Q: The target is a bacterial allophanate hydrolase C-terminal domain-containing protein.

Target sequence: MSKIPSKFVFICGSALTGQPDHQNLQSATLIREAKTAPLYRLHSVKDGWHPGIYETAENGISIPGEVYELTLEQYEYLVSTEPPDMYPEEITLENGEVATAMLYPKALIEENNYPDISHIGGWAAYKKQQQQTEQKQSKE

Starting minibinder: QELVLPPRGRPLTLEDFRAFREANADIAPVEELIGIAPGFNWLARGWPLEEIRRIFEERFPRYAHLF

Backbone model:
Amino acid sequence: MSKIPSKFVFICGSALTGQPDHQNLQSATLIREAKTAPLYRLHSVKDGWHPGIYETAENGISIPGEVYELTLEQYEYLVSTEPPDMYPEEITLENGEVATAMLYPKALIEENNYPDISHIGGWAAYKKQQQQTEQKQSKE
Amino acid sequence: QELVLPPRGRPLTLEDFRAFREANADIAPVEELIGIAPGFNWLARGWPLEEIRRIFEERFPRYAHLF
Repeated sequence: MSKIPSKFVFICGSALTGQPDHQNLQSATLIREAKTAPLYRLHSVKDGWHPGIYETAENGISIPGEVYELTLEQYEYLVSTEPPDMYPEEITLENGEVATAMLYPKALIEENNYPDISHIGGWAAYKKQQQQTEQKQSKE
Repeated sequence: QELVLPPRGRPLTLEDFRAFREANADIAPVEELIGIAPGFNWLARGWPLEEIRRIFEERFPRYAHLF
């Protein structure tokens, strides 16, 4: 059988294992947990609607996530589920490997003052913290 | 030469995505169909219509009228 072309995709947001949109990966093969090289910043877009990440030479951090192997069809479907203004880009992982990730324009982050959440330790950690804050407020 | 549109009111499943591409194979290049499909997911997820139209007017002006 001929090998079907595939793409390695780095996931760091709502499609992560345990996150609400994980099914958008359509049972694609998880290759490994990974982090980006320390060349990125992570922001919360529209109060936690989705992550926004961009590459930076200054004060970059490593964003934790997961690498999947997707067929072209799985990849095209996944991209169709992404929010507006997200765009695919090759990024560098901590081990020097390259994968495709969905980046977000820095200019839109600055224009809209979307909060920098790079210090929290990833999207899953941020969403857990956000849920805990909301629970404390509703108990008041 | 009108596109056959995917279901509205909910996000597209993989099967919806396939059906959209198949139904329009003789009408538009596959690259254009892949490029415009996200707009229907944005609409179904409640993104503001004006924002969707702005993006399409910039990137896919031939298809902005769909929104």

Every structure here is computed, and every binding outcome is inferred from those models rather than measured.

What does L12W do to the starting binder?

A: It is predicted to improve binding and becomes the running best. Binder residue 12 sits in a loop and makes a backbone hydrogen bond to target Tyr77 with either side chain, so the contacts do not explain the gain.

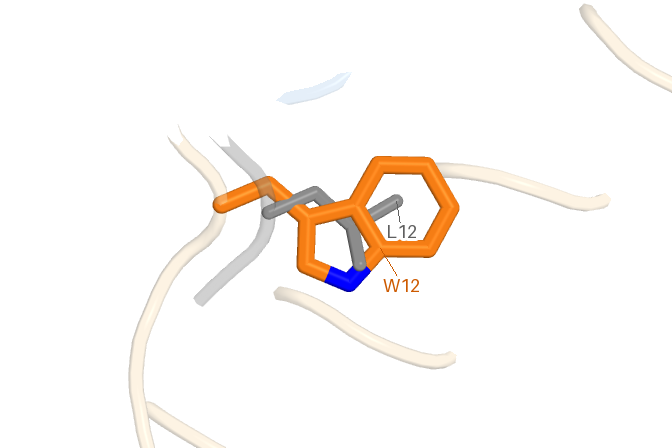
L12W, with the old side chain gray and the new one orange; target residues, blue in close-ups, are too distant to appear here. Here and below, any dashes link polar atoms that lie close in one sampled model; only those that persist from model to model count as bonds in the text.

Q: What about R18V, in the binder's first helix?

A: This substitution is predicted to impair binding severely. Arg18 forms a salt bridge with target Glu73, which a short, uncharged valine cannot make. That loss may be why the candidate has no reliable placement on the target.

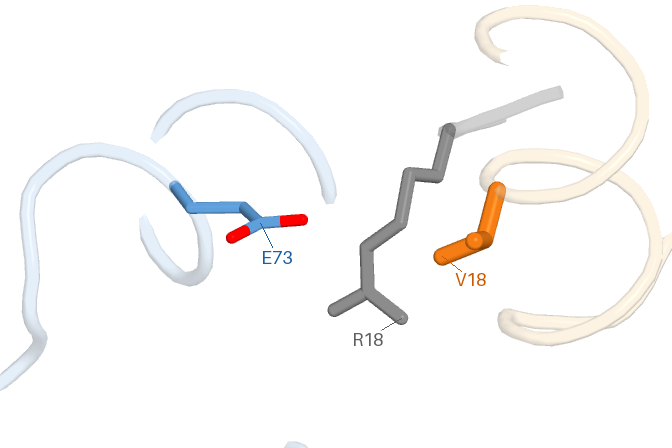
R18V beside target Glu73.

Q: And the polar alternative, R18N?

A: Predicted binding is impaired, and the pose is again uncertain. Asparagine can form hydrogen bonds but lacks arginine's charge and reach, suggesting that polarity alone is insufficient opposite target Glu73. The binder keeps Arg18.

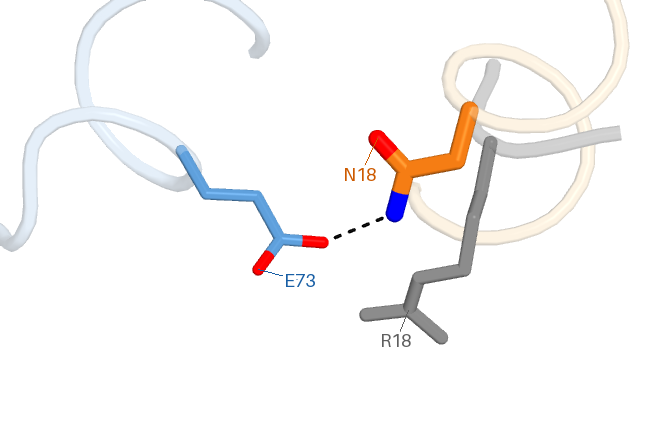
R18N beside target Glu73.

Q: How does I34M+E51K+I55Y fare?

A: It is predicted to impair binding greatly and is dropped. In the running best, Ile34 in helix 2 rests against target Glu76, while in helix 3 Glu51 pairs with target Lys46 and Ile55 meets target Pro84. Reversing the charge at 51 could repel that lysine, but with three changes and no dependable pose, the cause stays open.

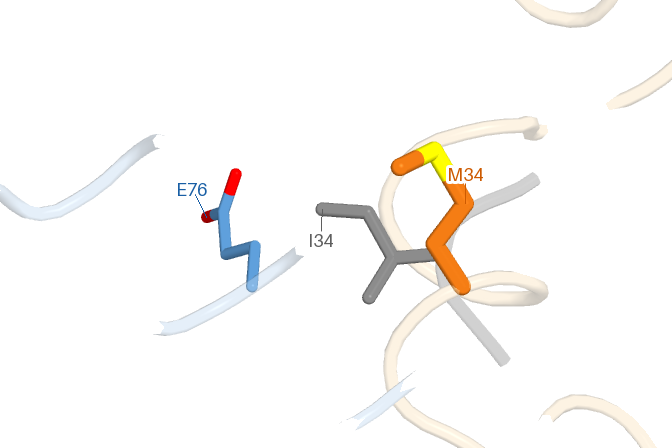
I34M near target Glu76, with the variant laid onto the earlier design's pose.

Q: What happens with L14V+I34H+P38S?

A: The combination is predicted to impair binding, so the running best stands. Binder Leu14 lies against target Gln26, Glu73 and Tyr77, binder Ile34 against target Glu76, and binder Pro38 against target Ser80. Shortening the first and making the others polar may loosen this packing, though the candidate's placement is too uncertain to tell.

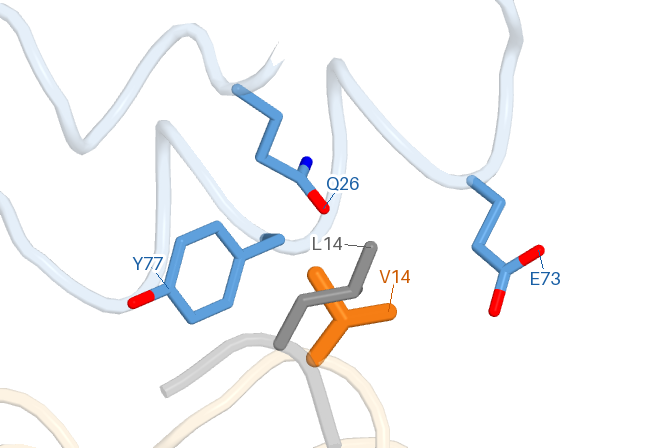
L14V with target Gln26, Glu73 and Tyr77.

Q: And F17Y+P38A+W47E?

A: This candidate is predicted to improve binding greatly and becomes the running best. In helix 1, binder Tyr17 keeps phenylalanine's packing against target Glu76 and Tyr77, loses that against Ser80, and adds a hydrogen bond to Glu76, presumably through its hydroxyl. Binder Ala38 touches target Ser80, as proline does.

In the binder loop, Trp47 covers target Lys46, Trp49, His50 and Pro84, whereas its replacement, Glu47, keeps the Pro84 contact and takes over the Lys46 salt bridge from binder Glu51. Elsewhere, binder Val30 gains packing against target Glu76, and binder Arg54 a salt bridge to target Asp85. Better polar pairing may help, but no single substitution can be credited.

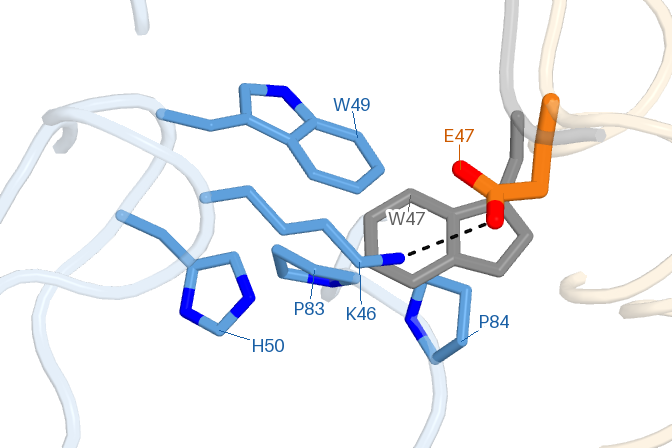
W47E among target Lys46, Trp49, His50, Pro83 and Pro84.

Q: What does W12L, restoring the original leucine, do now?

A: It is predicted to improve binding and is carried forward. The backbone hydrogen bond to target Tyr77 persists, while binder Arg54 loses its bridge to target Asp85, and neither accounts for the gain. Since the opposite substitution is favored in the starting binder, the preference here may depend on the rest of the sequence.

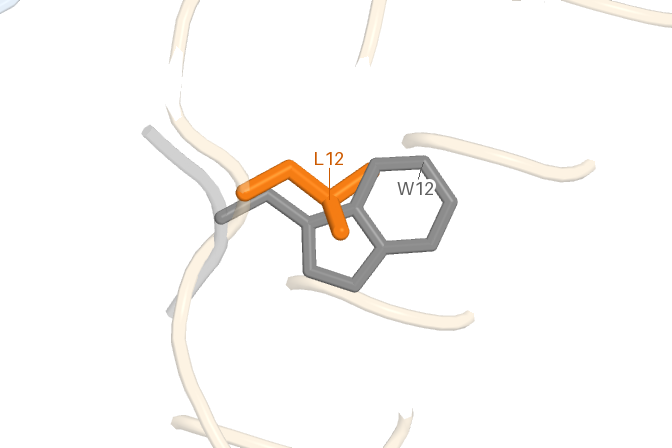
W12L, with no target residue near enough to be drawn.

Q: How about R21I+R45W+E47D?

A: Binding is predicted to be heavily impaired, and the candidate is set aside. In the running best, Arg21 forms a salt bridge with target Glu76, Arg45 only grazes target Thr81, and Glu47 now just brushes target Trp49 and Pro84. Losing the bridge is a plausible cause, but no trustworthy pose emerges, and the other substitutions may contribute.

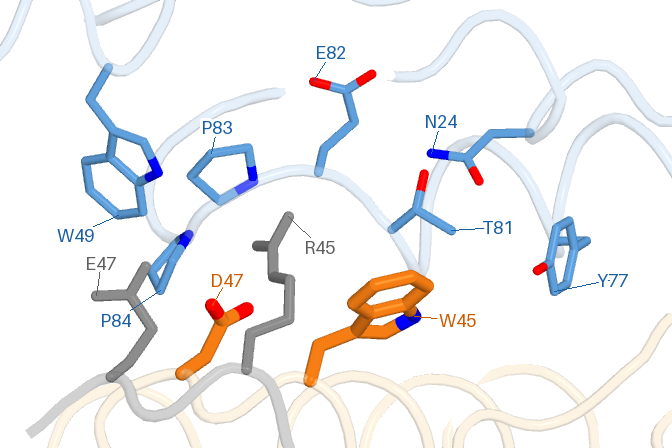
R45W and E47D with target Asn24, Trp49, Tyr77, Thr81, Glu82, Pro83 and Pro84.

Q: What does R45P do alone?

A: It is predicted to impair binding sharply, so Arg45 stays. The faint contact with target Thr81 disappears, proline finds no consistent partner, and the binder sits differently. Proline lacks a backbone amide hydrogen and restricts backbone geometry, so distortion of helix 2 seems a likelier cause than the lost contact.

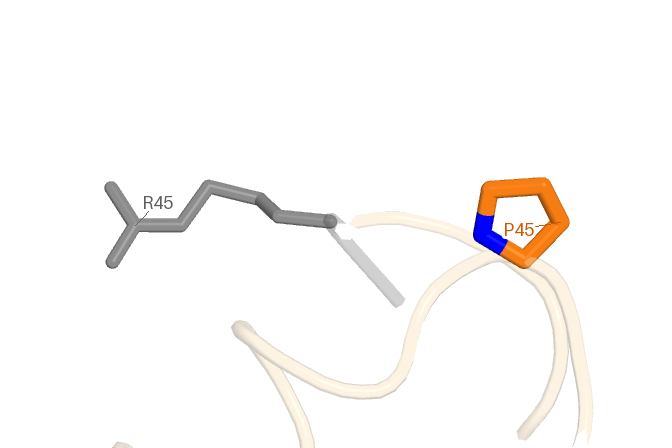
R45P, with the old binder laid onto the new pose and no target residue close enough to draw.

Q: And L12I?

A: Predicted binding is essentially unchanged, and the running best keeps Leu12. Isoleucine makes the same hydrogen bond to target Tyr77, as expected for a backbone interaction that several side chains can support.

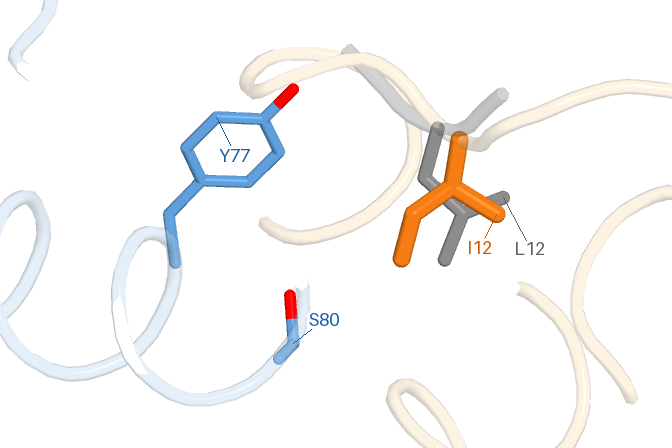
L12I with target Tyr77 and Ser80.

Q: What comes of W42M, in helix 2?

A: Binding is predicted to stay about level, so Trp42 remains. The tryptophan hydrogen-bonds to the backbone of target Glu82 and lies against Pro83 and Pro84. Methionine retains only the Pro84 contact, but binder Arg54 regains its salt bridge with target Asp85, which may compensate.

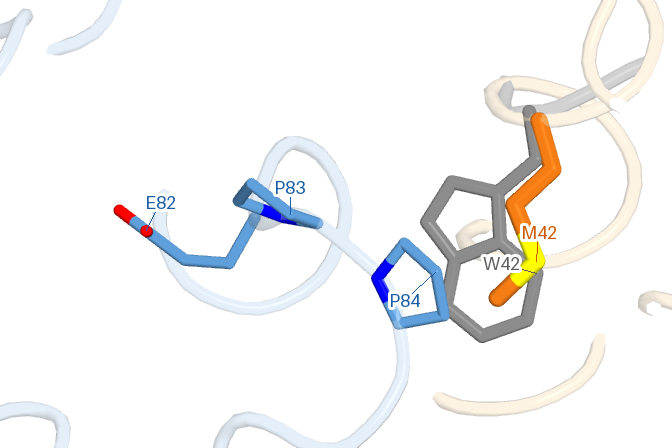
W42M with target Glu82, Pro83 and Pro84.

Q: How does I34S+I55V+R59M compare?

A: It is predicted to impair binding strongly and is not kept. Binder Ile34 nestles against target Glu76, Val79 and Ser80, whereas serine merely skims Glu76 and Ser80. Binder Val55 trades packing against target Pro84 for marginal contact with Pro84 and Asp85, and binder Met59 loses arginine's light touch on target Met86. Binder Val30 also leaves target Glu76. The thinner packing seems to outweigh a regained bridge from binder Glu47 to target Lys46.

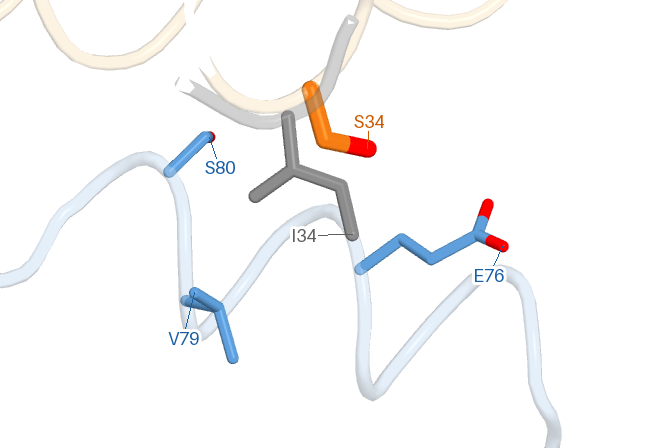
I34S with target Glu76, Val79 and Ser80.

Q: What about Y17R?

A: A large impairment of binding is predicted, with no well-defined pose, and Tyr17 stays. Arginine might seem suited to target Glu76, but tyrosine offers both a hydrogen bond to that residue and a ring that fits against it and target Tyr77. Phenylalanine packs there too, suggesting that the aromatic shape matters.

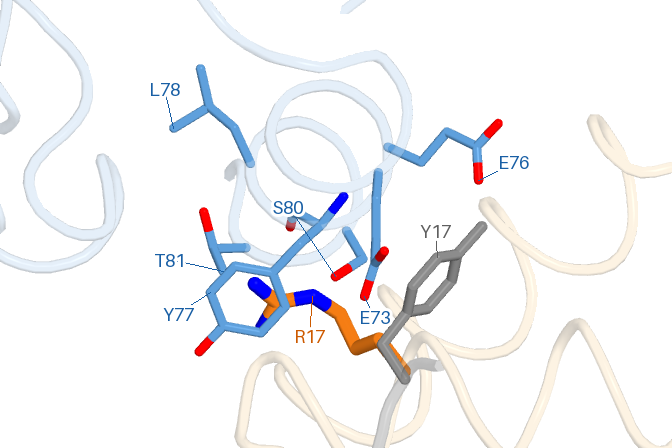
Y17R laid onto the earlier design's pose, with target Glu73, Glu76, Tyr77, Leu78, Ser80 and Thr81.

Q: What does I34N do by itself?

A: This single substitution is predicted to impair binding greatly. Asparagine hardly reaches target Glu76 and Ser80 and loses Val79. Again binder Val30 parts from target Glu76 while binder Glu47 pairs with target Lys46. Asparagine is not much smaller than isoleucine, so the position probably needs nonpolar surface of a suitable shape.

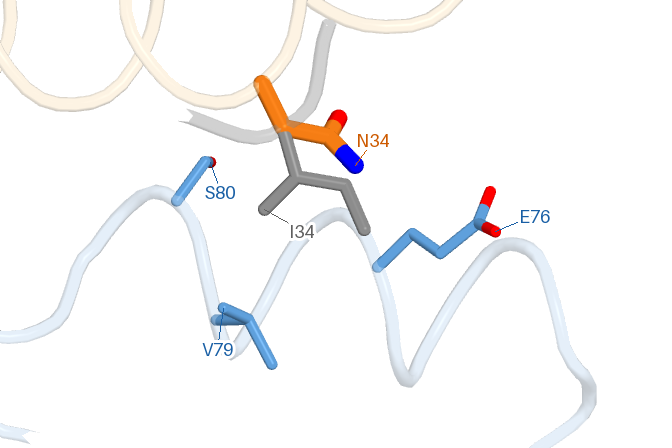
I34N with target Glu76, Val79 and Ser80.

Q: And I34H?

A: Histidine is also predicted to impair binding severely, leaving Ile34 in place. It contacts target Glu76 but loses the packing against Val79 and Ser80, and a new bridge from binder Arg54 to target Asp85 apparently cannot compensate. A flat, polar ring seems a poor replacement for a branched hydrocarbon here.

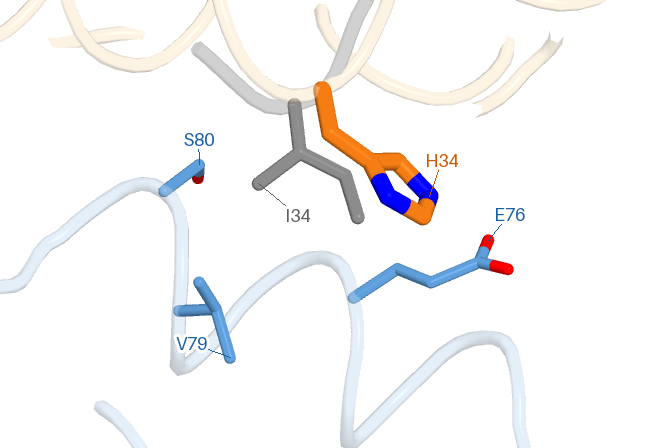
I34H with target Glu76, Val79 and Ser80.

Q: How does L14E+I34S+E47I turn out?

A: Predicted binding is greatly impaired, and the running best is unchanged. Binder Glu14 hydrogen-bonds to target Ser27 and still meets Tyr77, but gives up leucine's packing against Gln26 and Glu73. Binder Ser34 swaps isoleucine's packing for a hydrogen bond to the backbone of target Glu76, while binder Ile47 settles against target Trp49 and Pro84. Hydrogen bonds at an interface compete with water, so the new ones may not repay the packing lost.

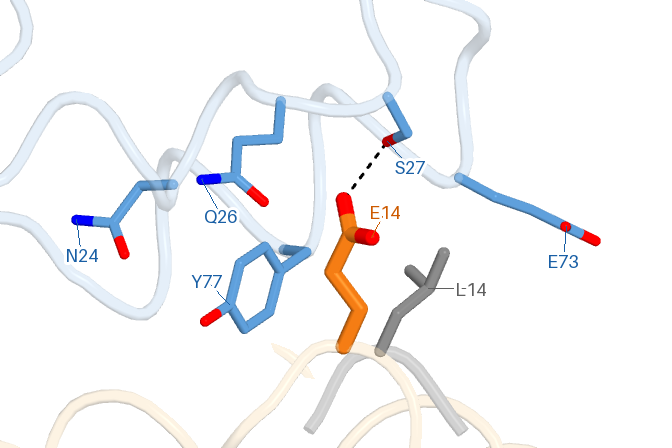
L14E with target Asn24, Gln26, Ser27, Glu73 and Tyr77.

Q: What about L14F+I34R+W42I?

A: Together they are predicted to impair binding drastically, and none is kept. They alter the binder's packing against target Tyr77, Val79 and Pro84, respectively. Arginine at 34 is suspect, given the other polar replacements there, but the pose is unresolved and the effects cannot be separated.

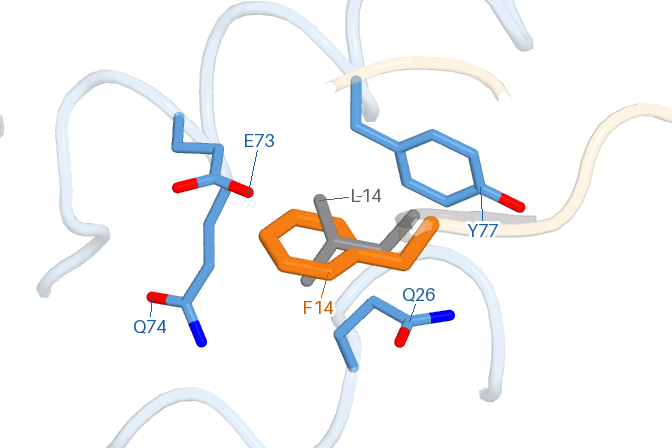
L14F laid onto the earlier design's pose, with target Gln26, Glu73, Gln74 and Tyr77.

Q: And I55L?

A: It is predicted to leave binding much the same, so Ile55 stays. Both side chains lean against target Pro84, which appears to accept either shape of this nonpolar group.

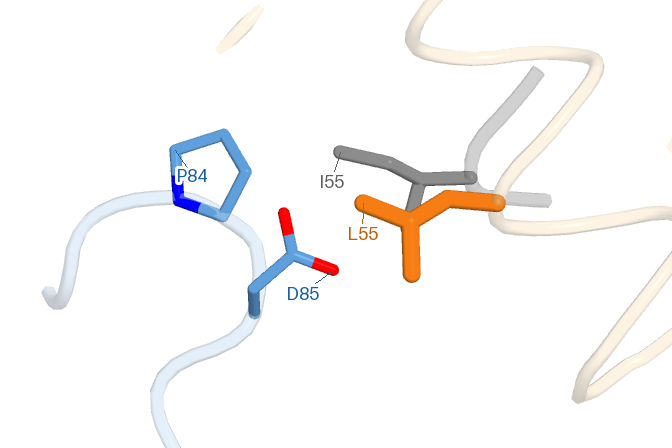
I55L with target Pro84 and Asp85.

Q: Which candidate is best overall?

A: The one carrying F17Y+P38A+W47E, with leucine restored at position 12. It is predicted to improve binding greatly over the start, and its interface is modelled with confidence.

Final sequence: QELVLPPRGRPLTLEDYRAFREANADIAPVEELIGIAAGFNWLARGEPLEEIRRIFEERFPRYAHLF

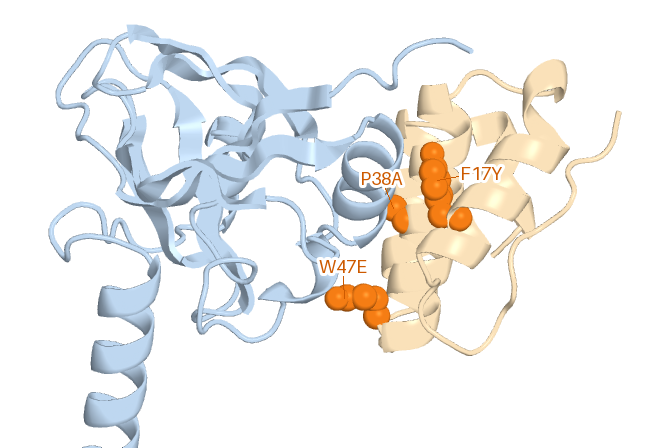
The whole final complex, with the target pale blue, the binder pale orange and the side chains changed by F17Y+P38A+W47E as orange spheres.

Q: What does this target want from a binder?

A: The predictions favor close packing along the target helix from Glu73 to Ser80, supported by complementary charges. On the binder, that means nonpolar Leu14, an aromatic ring at 17 and especially Ile34, with Val30 and Ala38 alongside. Binder Arg18 and Arg21 supply long, positive side chains for target Glu73 and Glu76, while binder Tyr17 hydrogen-bonds to target Glu76 and binder Asn41 to the backbone of target Ser80.

The target loop around Pro84 appears more tolerant, accepting tryptophan or methionine at binder position 42 and isoleucine or leucine at 55. Target Lys46 pairs with an acidic binder residue, Glu51 in the final model. Binder position 12 keeps its backbone hydrogen bond with several nonpolar side chains.

The predictions disfavor polar residues at binder position 34, shorter neutral residues at 18, arginine at 17 and proline at 45. Candidates that give up the packing of binder Ile34 are predicted to bind worse even when they gain a salt bridge or hydrogen bond.